A protein surface that mixes charged, polar and hydrocarbon side chains poses a problem of chemical accounting: a binder must displace water from the nonpolar groups while compensating any polar group that it buries along with them. The target here, a DNA-binding protein from Archaea, presented such a surface on a largely helical site, and an 88-residue minibinder was varied against it. Every structure described below came from a model, and every effect on binding was computed from those structures rather than measured.

The target had the sequence: MSVPQPHQPNDEEARRREAEAAMRQRVLQVVLDSQARQRLMNIRLVKPELATAVENYLISAASSGRINRPLTDEELKQLLLRIQQPKKDFKIERR

The starting binder had the sequence: SSLEEEFFRRLEALEDYGRDAVRLLFETVKEALRKASPEERPAIIEDGRRKALRFIEVSRRAGNLSSRARRNIIAALEVLLRILAAAQ

Modelled complex:
């Protein structure tokens, strides 16, 4: 019995969440220009579920190699408009 | 003219990315109220009020805004708070 059981919820979960948050921030700094990042921060204040949806999309696209340069603020605006479609077209229709 | 007319006048004076976020808050609350039952309305109004108050607080502390930009964002959000108070 030489392996300790480090299953302490407060310590390990807190470290994991910090590492995941740091990784998300690093990806977002790489895939968005500074004005786009400011726009996303403002969106998080007023509609955090939209901000989270956009962040998840960007992180997934980055990890699959689909982002080769930072999105401009205008490109982020267009992405936000697509995600906000009032009908279900965005999630059902493929482009 | 109404409080909404005053809100949109103030909104159009804001810088682009601040304007979009304030507009989004207003439009999100207004659409939610349009779809809501009478029983759902108080929660929607309170959620909108909480977000407007938080946006005001963040704007007061933002070091990257000019004094004019800060005042203008806060003024627009205060009109939005008055719209929400009238909507109850």

In the starting model, the binder's second and third helices faced the target. Each step made one change to the parent sequence, meaning the best design up to that point, and the variant was judged against that parent.

The first step, Leu25→Arg, replaced a leucine in the binder's second helix that rested against target Val46. Relative to the parent sequence, the change was predicted to give a far poorer binder. No reliable bound arrangement emerged, so the arginine's contacts could not be assigned. A charged group was probably a poor partner for valine, which offers nothing in exchange for lost hydration.

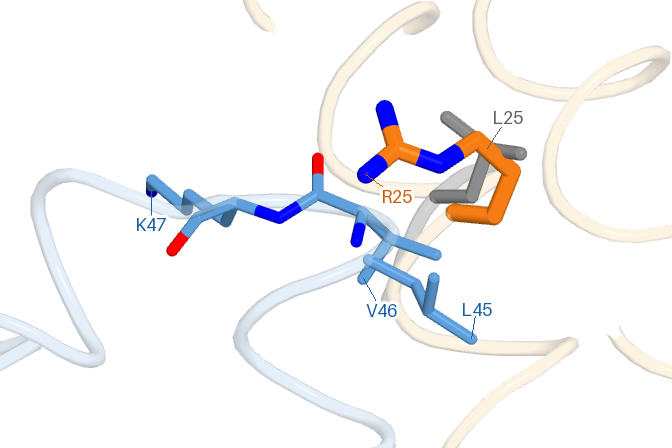
Leu25→Arg is overlaid on the parent's pose near target Leu45, Val46 and Lys47, with the old side chain in gray, the new one in orange and target residues in blue. Each close-up shows one of several predicted models, with close polar atoms joined by dashes; the text counts only contacts that most of the models share.

On the same helix, Asp20→Thr exchanged an aspartate that formed a salt bridge with target Arg39. The model estimated that binding was greatly diminished, and it could not place the variant with confidence. Threonine can form hydrogen bonds but carries no charge, which suggested that the pairing of carboxylate and arginine was what mattered.

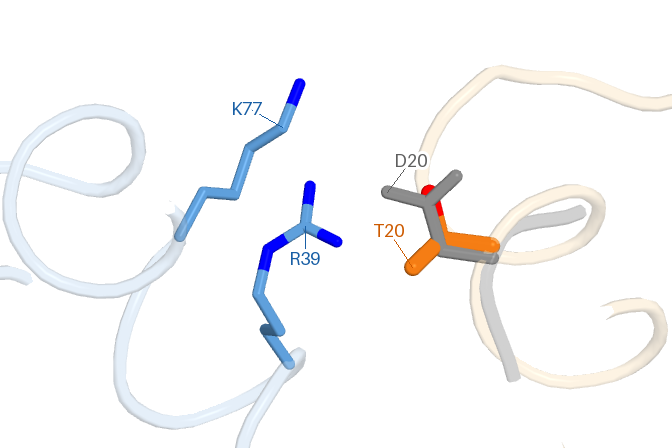
Asp20→Thr is superimposed on the parent's pose, with target Arg39 and Lys77.

Leu24→Phe put an aromatic ring where the binder's leucine lay against target Val46 and Lys47. Of the two sequences, the variant was expected to bind much more weakly. Its position on the target was uncertain, but since phenylalanine is also nonpolar, the likely difficulty was shape: a broad, rigid ring may not fit where a branched aliphatic chain did.

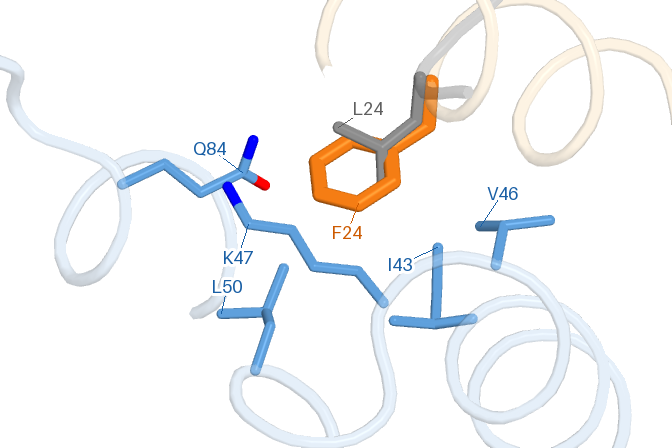
Leu24→Phe is laid onto the parent's pose among target Ile43, Val46, Lys47, Leu50 and Gln84.

Ala21→Gln lengthened a binder side chain whose methyl group touched target Asn42. Predicted binding strength fell far below that of the parent, and no dependable complex was obtained. Although glutamine could in principle hydrogen-bond to asparagine, the helices probably approached too closely here to admit it.

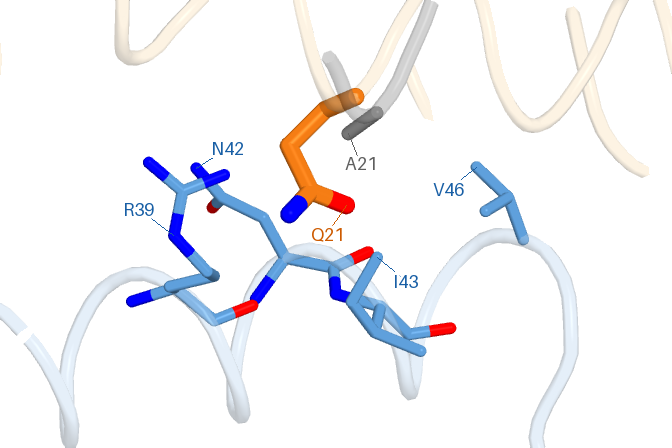
Ala21→Gln is overlaid on the parent's pose beside target Arg39, Asn42, Ile43 and Val46.

Ala62→Asn altered a binder loop residue that had no consistent contact with the target. The change left a stronger binder in the prediction and was carried forward into the parent sequence. The new amide formed a hydrogen bond with target Gln38, so the gain plausibly came from a longer, polar side chain reaching a partner unavailable to alanine.

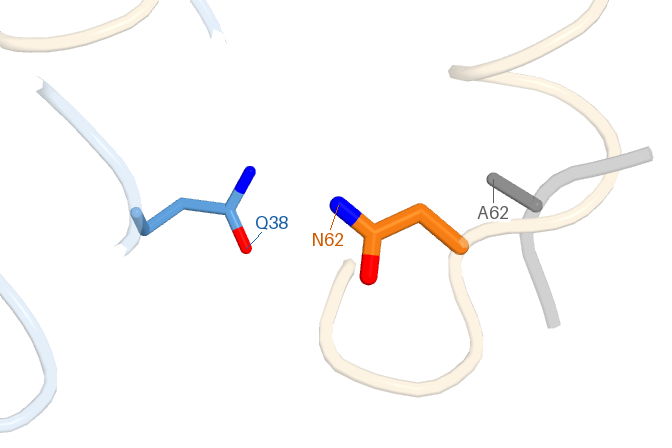
Ala62→Asn is shown with target Gln38.

On this new parent, Ala21→Leu again replaced the alanine lying against target Asn42. It was predicted to make the binder far poorer, with no well-defined mode of binding. Polar glutamine and nonpolar leucine had now fared alike, pointing to bulk as their shared liability.

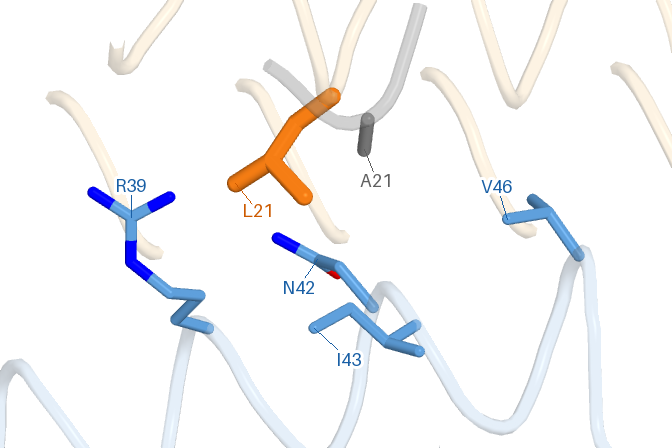
Ala21→Leu is shown with target Arg39, Asn42, Ile43 and Val46.

Glu27→Val changed a residue of the binder's second helix that made no lasting contact with the target. By the model's estimate, binding was diminished, and glutamate was kept. Valine did not engage the target either, so the contacts did not explain the result; its lower helix propensity or the loss of a negative charge may have contributed.

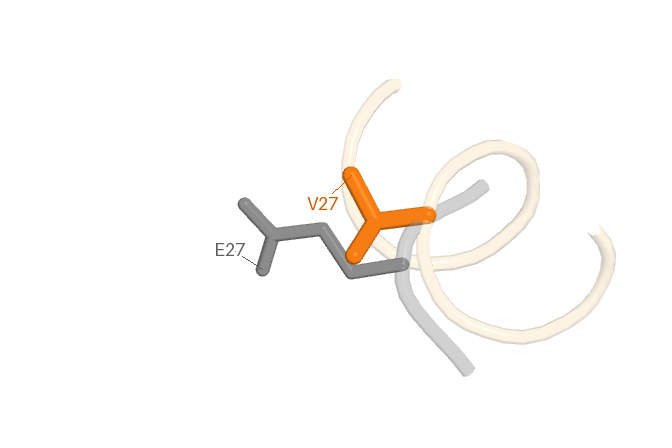
Glu27→Val is shown with no target residue near enough to be drawn.

Asp16→Gly removed a binder carboxylate that formed a salt bridge with target Arg39 while sitting close to the like charge of target Asp73. The variant was computed to bind far more weakly than its parent and could not be positioned reliably. Any relief from repulsion was apparently outweighed by the loss of the ion pair, by glycine's tendency to loosen a helix, or by both.

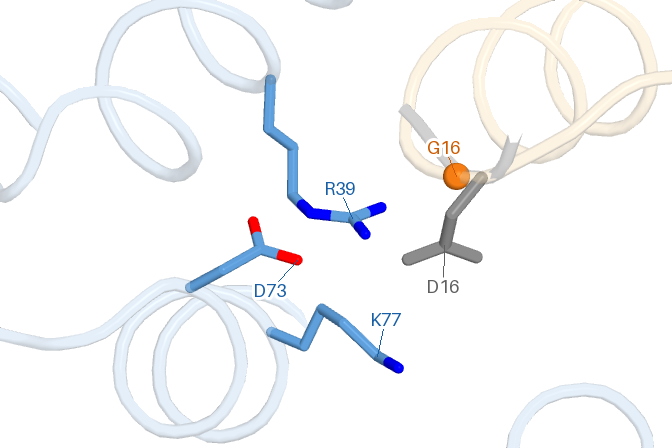
Asp16→Gly is shown with target Arg39, Asp73 and Lys77.

In the binder's third helix, Arg54→Phe replaced an arginine that leaned on target Leu45. Modelled affinity was much lower than for the parent, and the bound geometry was left unresolved. A ring might seem a natural partner for leucine, but arginine can offer a flexible hydrocarbon stem while keeping its charged end in water, an arrangement that phenylalanine perhaps could not imitate.

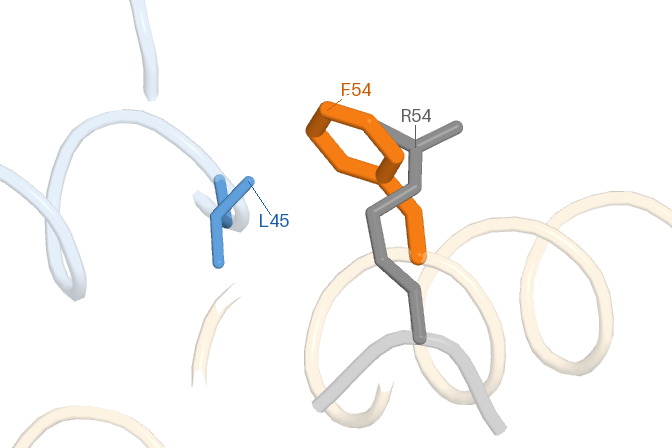
Arg54→Phe is shown beside target Leu45.

About one turn away, Lys51→Leu replaced a lysine that both packed against target Val46 and hydrogen-bonded to its backbone. The change left a far weaker predicted binder, for which no trustworthy placement was found. Leucine retained hydrocarbon character but lacked the reach and the amino group of lysine, so the backbone hydrogen bond was a likely part of what was lost.

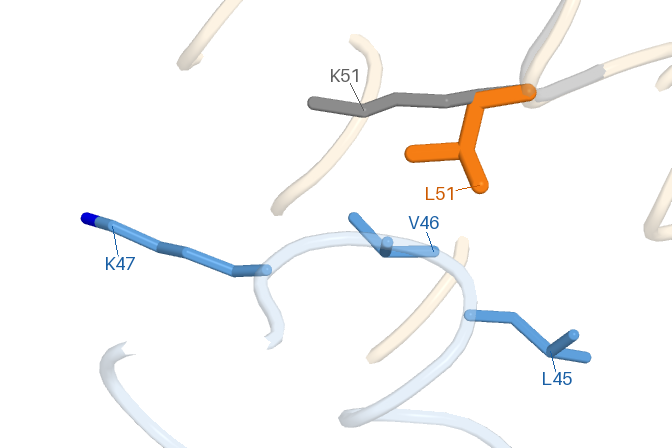
Lys51→Leu is superimposed on the parent's pose near target Leu45, Val46 and Lys47.

Tyr17→Ser substituted a small hydroxyl-bearing residue for a large one in the binder's second helix, where tyrosine had lain against target Gln38 and Arg39. This was predicted to yield a better binder, and Ser17 joined Asn62 in the parent sequence. Serine kept the contact with Arg39 and gained a hydrogen bond to target Asn42. A hydroxyl held near the backbone seemed to suit this polar patch better than one at the far end of a ring.

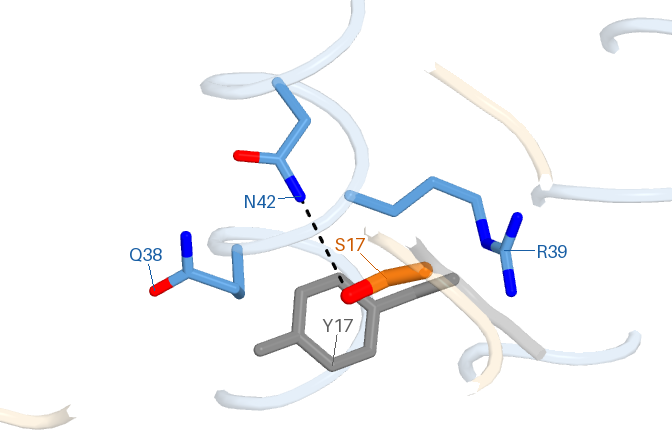
Tyr17→Ser is shown with target Gln38, Arg39 and Asn42.

Leu25→Arg was then made in the updated parent, where the leucine still touched target Val46. The model estimated a severe loss of binding and again gave no convincing complex. The changes at binder positions 17 and 62 had evidently not eased the presumed cost of placing a charge against valine.

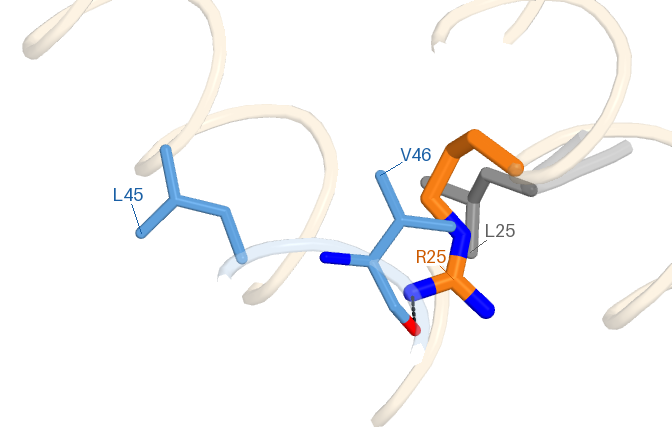
Leu25→Arg is shown with target Leu45 and Val46.

Gly18→Val added a side chain at a position in the binder's second helix that only grazed target Asn42. The variant was expected to bind more tightly and became the parent sequence. Valine's contact with Asn42 was just as marginal, so the interface offered no direct explanation. Replacing a flexible glycine may have steadied the helix or improved packing within the binder.

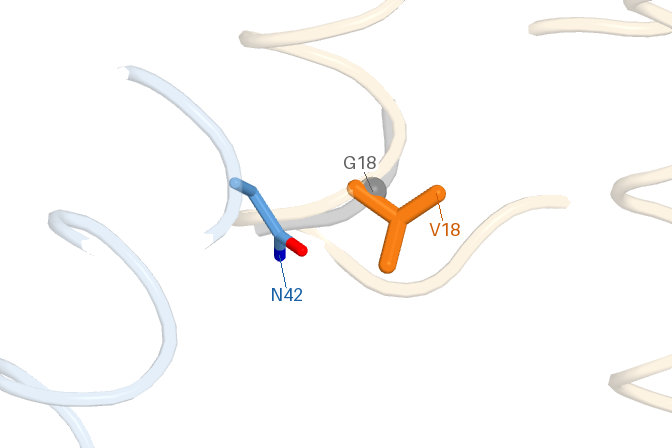
Gly18→Val is shown near target Asn42.

Leu24→Lys introduced a positive charge in place of the binder leucine that met target Val46 and Lys47. Computed binding strength was far below the parent's, and the model did not settle on a credible pose. Repulsion from Lys47 was possible, but together with the phenylalanine result, the loss suggested a need for both the shape and the nonpolar character of leucine.

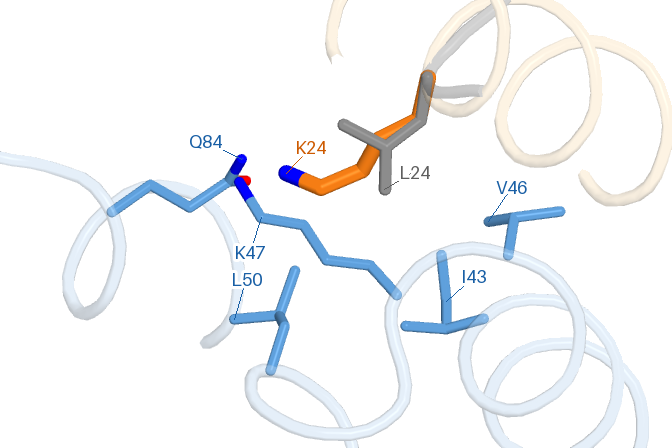
Leu24→Lys is laid onto the parent's pose among target Ile43, Val46, Lys47, Leu50 and Gln84.

Ala69→Asp placed a carboxylate on the binder's fourth helix, where alanine had no persistent target contact. It left a binder predicted to be about as good as before, and the parent was retained. Aspartate likewise found no steady partner on the target, which probably explained the indifference.

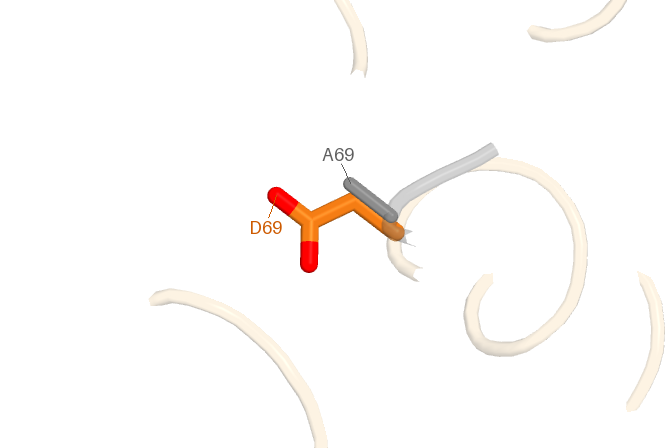
Ala69→Asp is shown with no target residue within drawing range.

Ala21→Leu was revisited with Ser17 and Val18 now present, the alanine still resting on target Asn42. Against this parent, it was predicted to give a much poorer binder, without a reliable docked structure. Removing the nearby tyrosine had apparently opened no usable room at position 21.

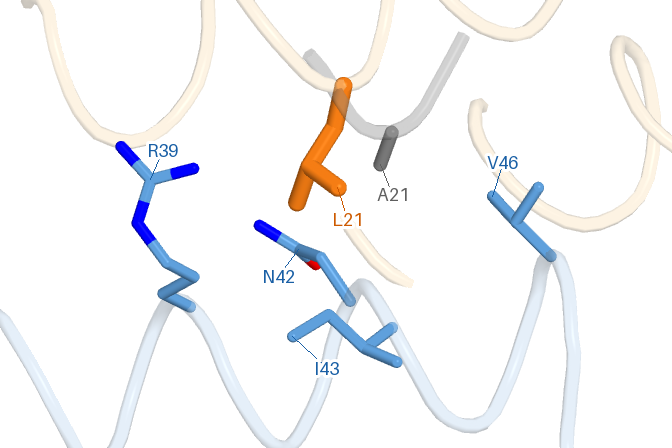
Ala21→Leu is shown amid target Arg39, Asn42, Ile43 and Val46.

Leu24→Asp put a negative charge where the binder's leucine contacted target Val46 and Lys47. The model estimated that binding was sharply reduced. Aspartate stayed against Lys47 and formed a salt bridge with it, but the Val46 contact disappeared, the binder shifted, and binder Phe55 lost its packing against target Asn42. Even a complementary charge thus seemed unable to replace the aliphatic fit that phenylalanine and lysine had also failed to supply.

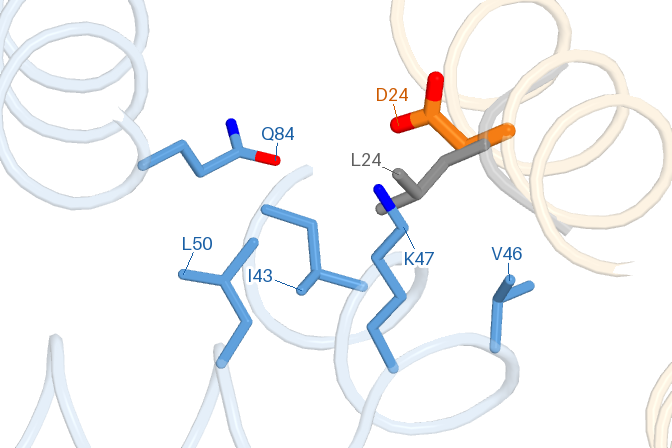
Leu24→Asp is shown with target Ile43, Val46, Lys47, Leu50 and Gln84.

The best design overall carried Tyr17→Ser + Gly18→Val + Ala62→Asn. It was predicted to bind far better than the starting binder, and its interface was modelled with confidence.

Its sequence was: SSLEEEFFRRLEALEDSVRDAVRLLFETVKEALRKASPEERPAIIEDGRRKALRFIEVSRRNGNLSSRARRNIIAALEVLLRILAAAQ

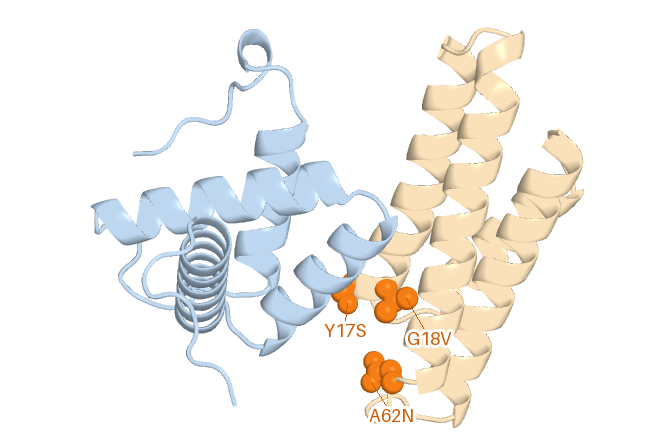
The whole final complex is shown with the target in pale blue, the binder in pale orange and the side chains that differ from the start as orange spheres.

Taken together, the predictions favored a binder that matched three neighboring regions of the target. At the basic region, they favored carboxylates at binder positions 16 and 20, both paired with target Arg39 in the final model, where Asp16 also reached target Lys77. Around target Asn42, they favored small residues: a hydrogen-bonding serine at binder position 17 and alanine at 21. Over target Leu45 and Val46, they favored fitted hydrocarbon contacts from binder Leu24 and Leu25, with Lys51 adding a bond to the target backbone. Binder Phe55 and Val58 completed this surface, although neither was varied.

Outside those central contacts, the predictions preferred valine to glycine at binder position 18, and favored Glu27, Arg54 and Asn62, even though the earlier contacts of the last two were not among those of the final model. They disfavored removing either interface carboxylate, enlarging position 21, placing a charge at 24 or 25, and exchanging Leu24 or Arg54 for phenylalanine or Lys51 for leucine.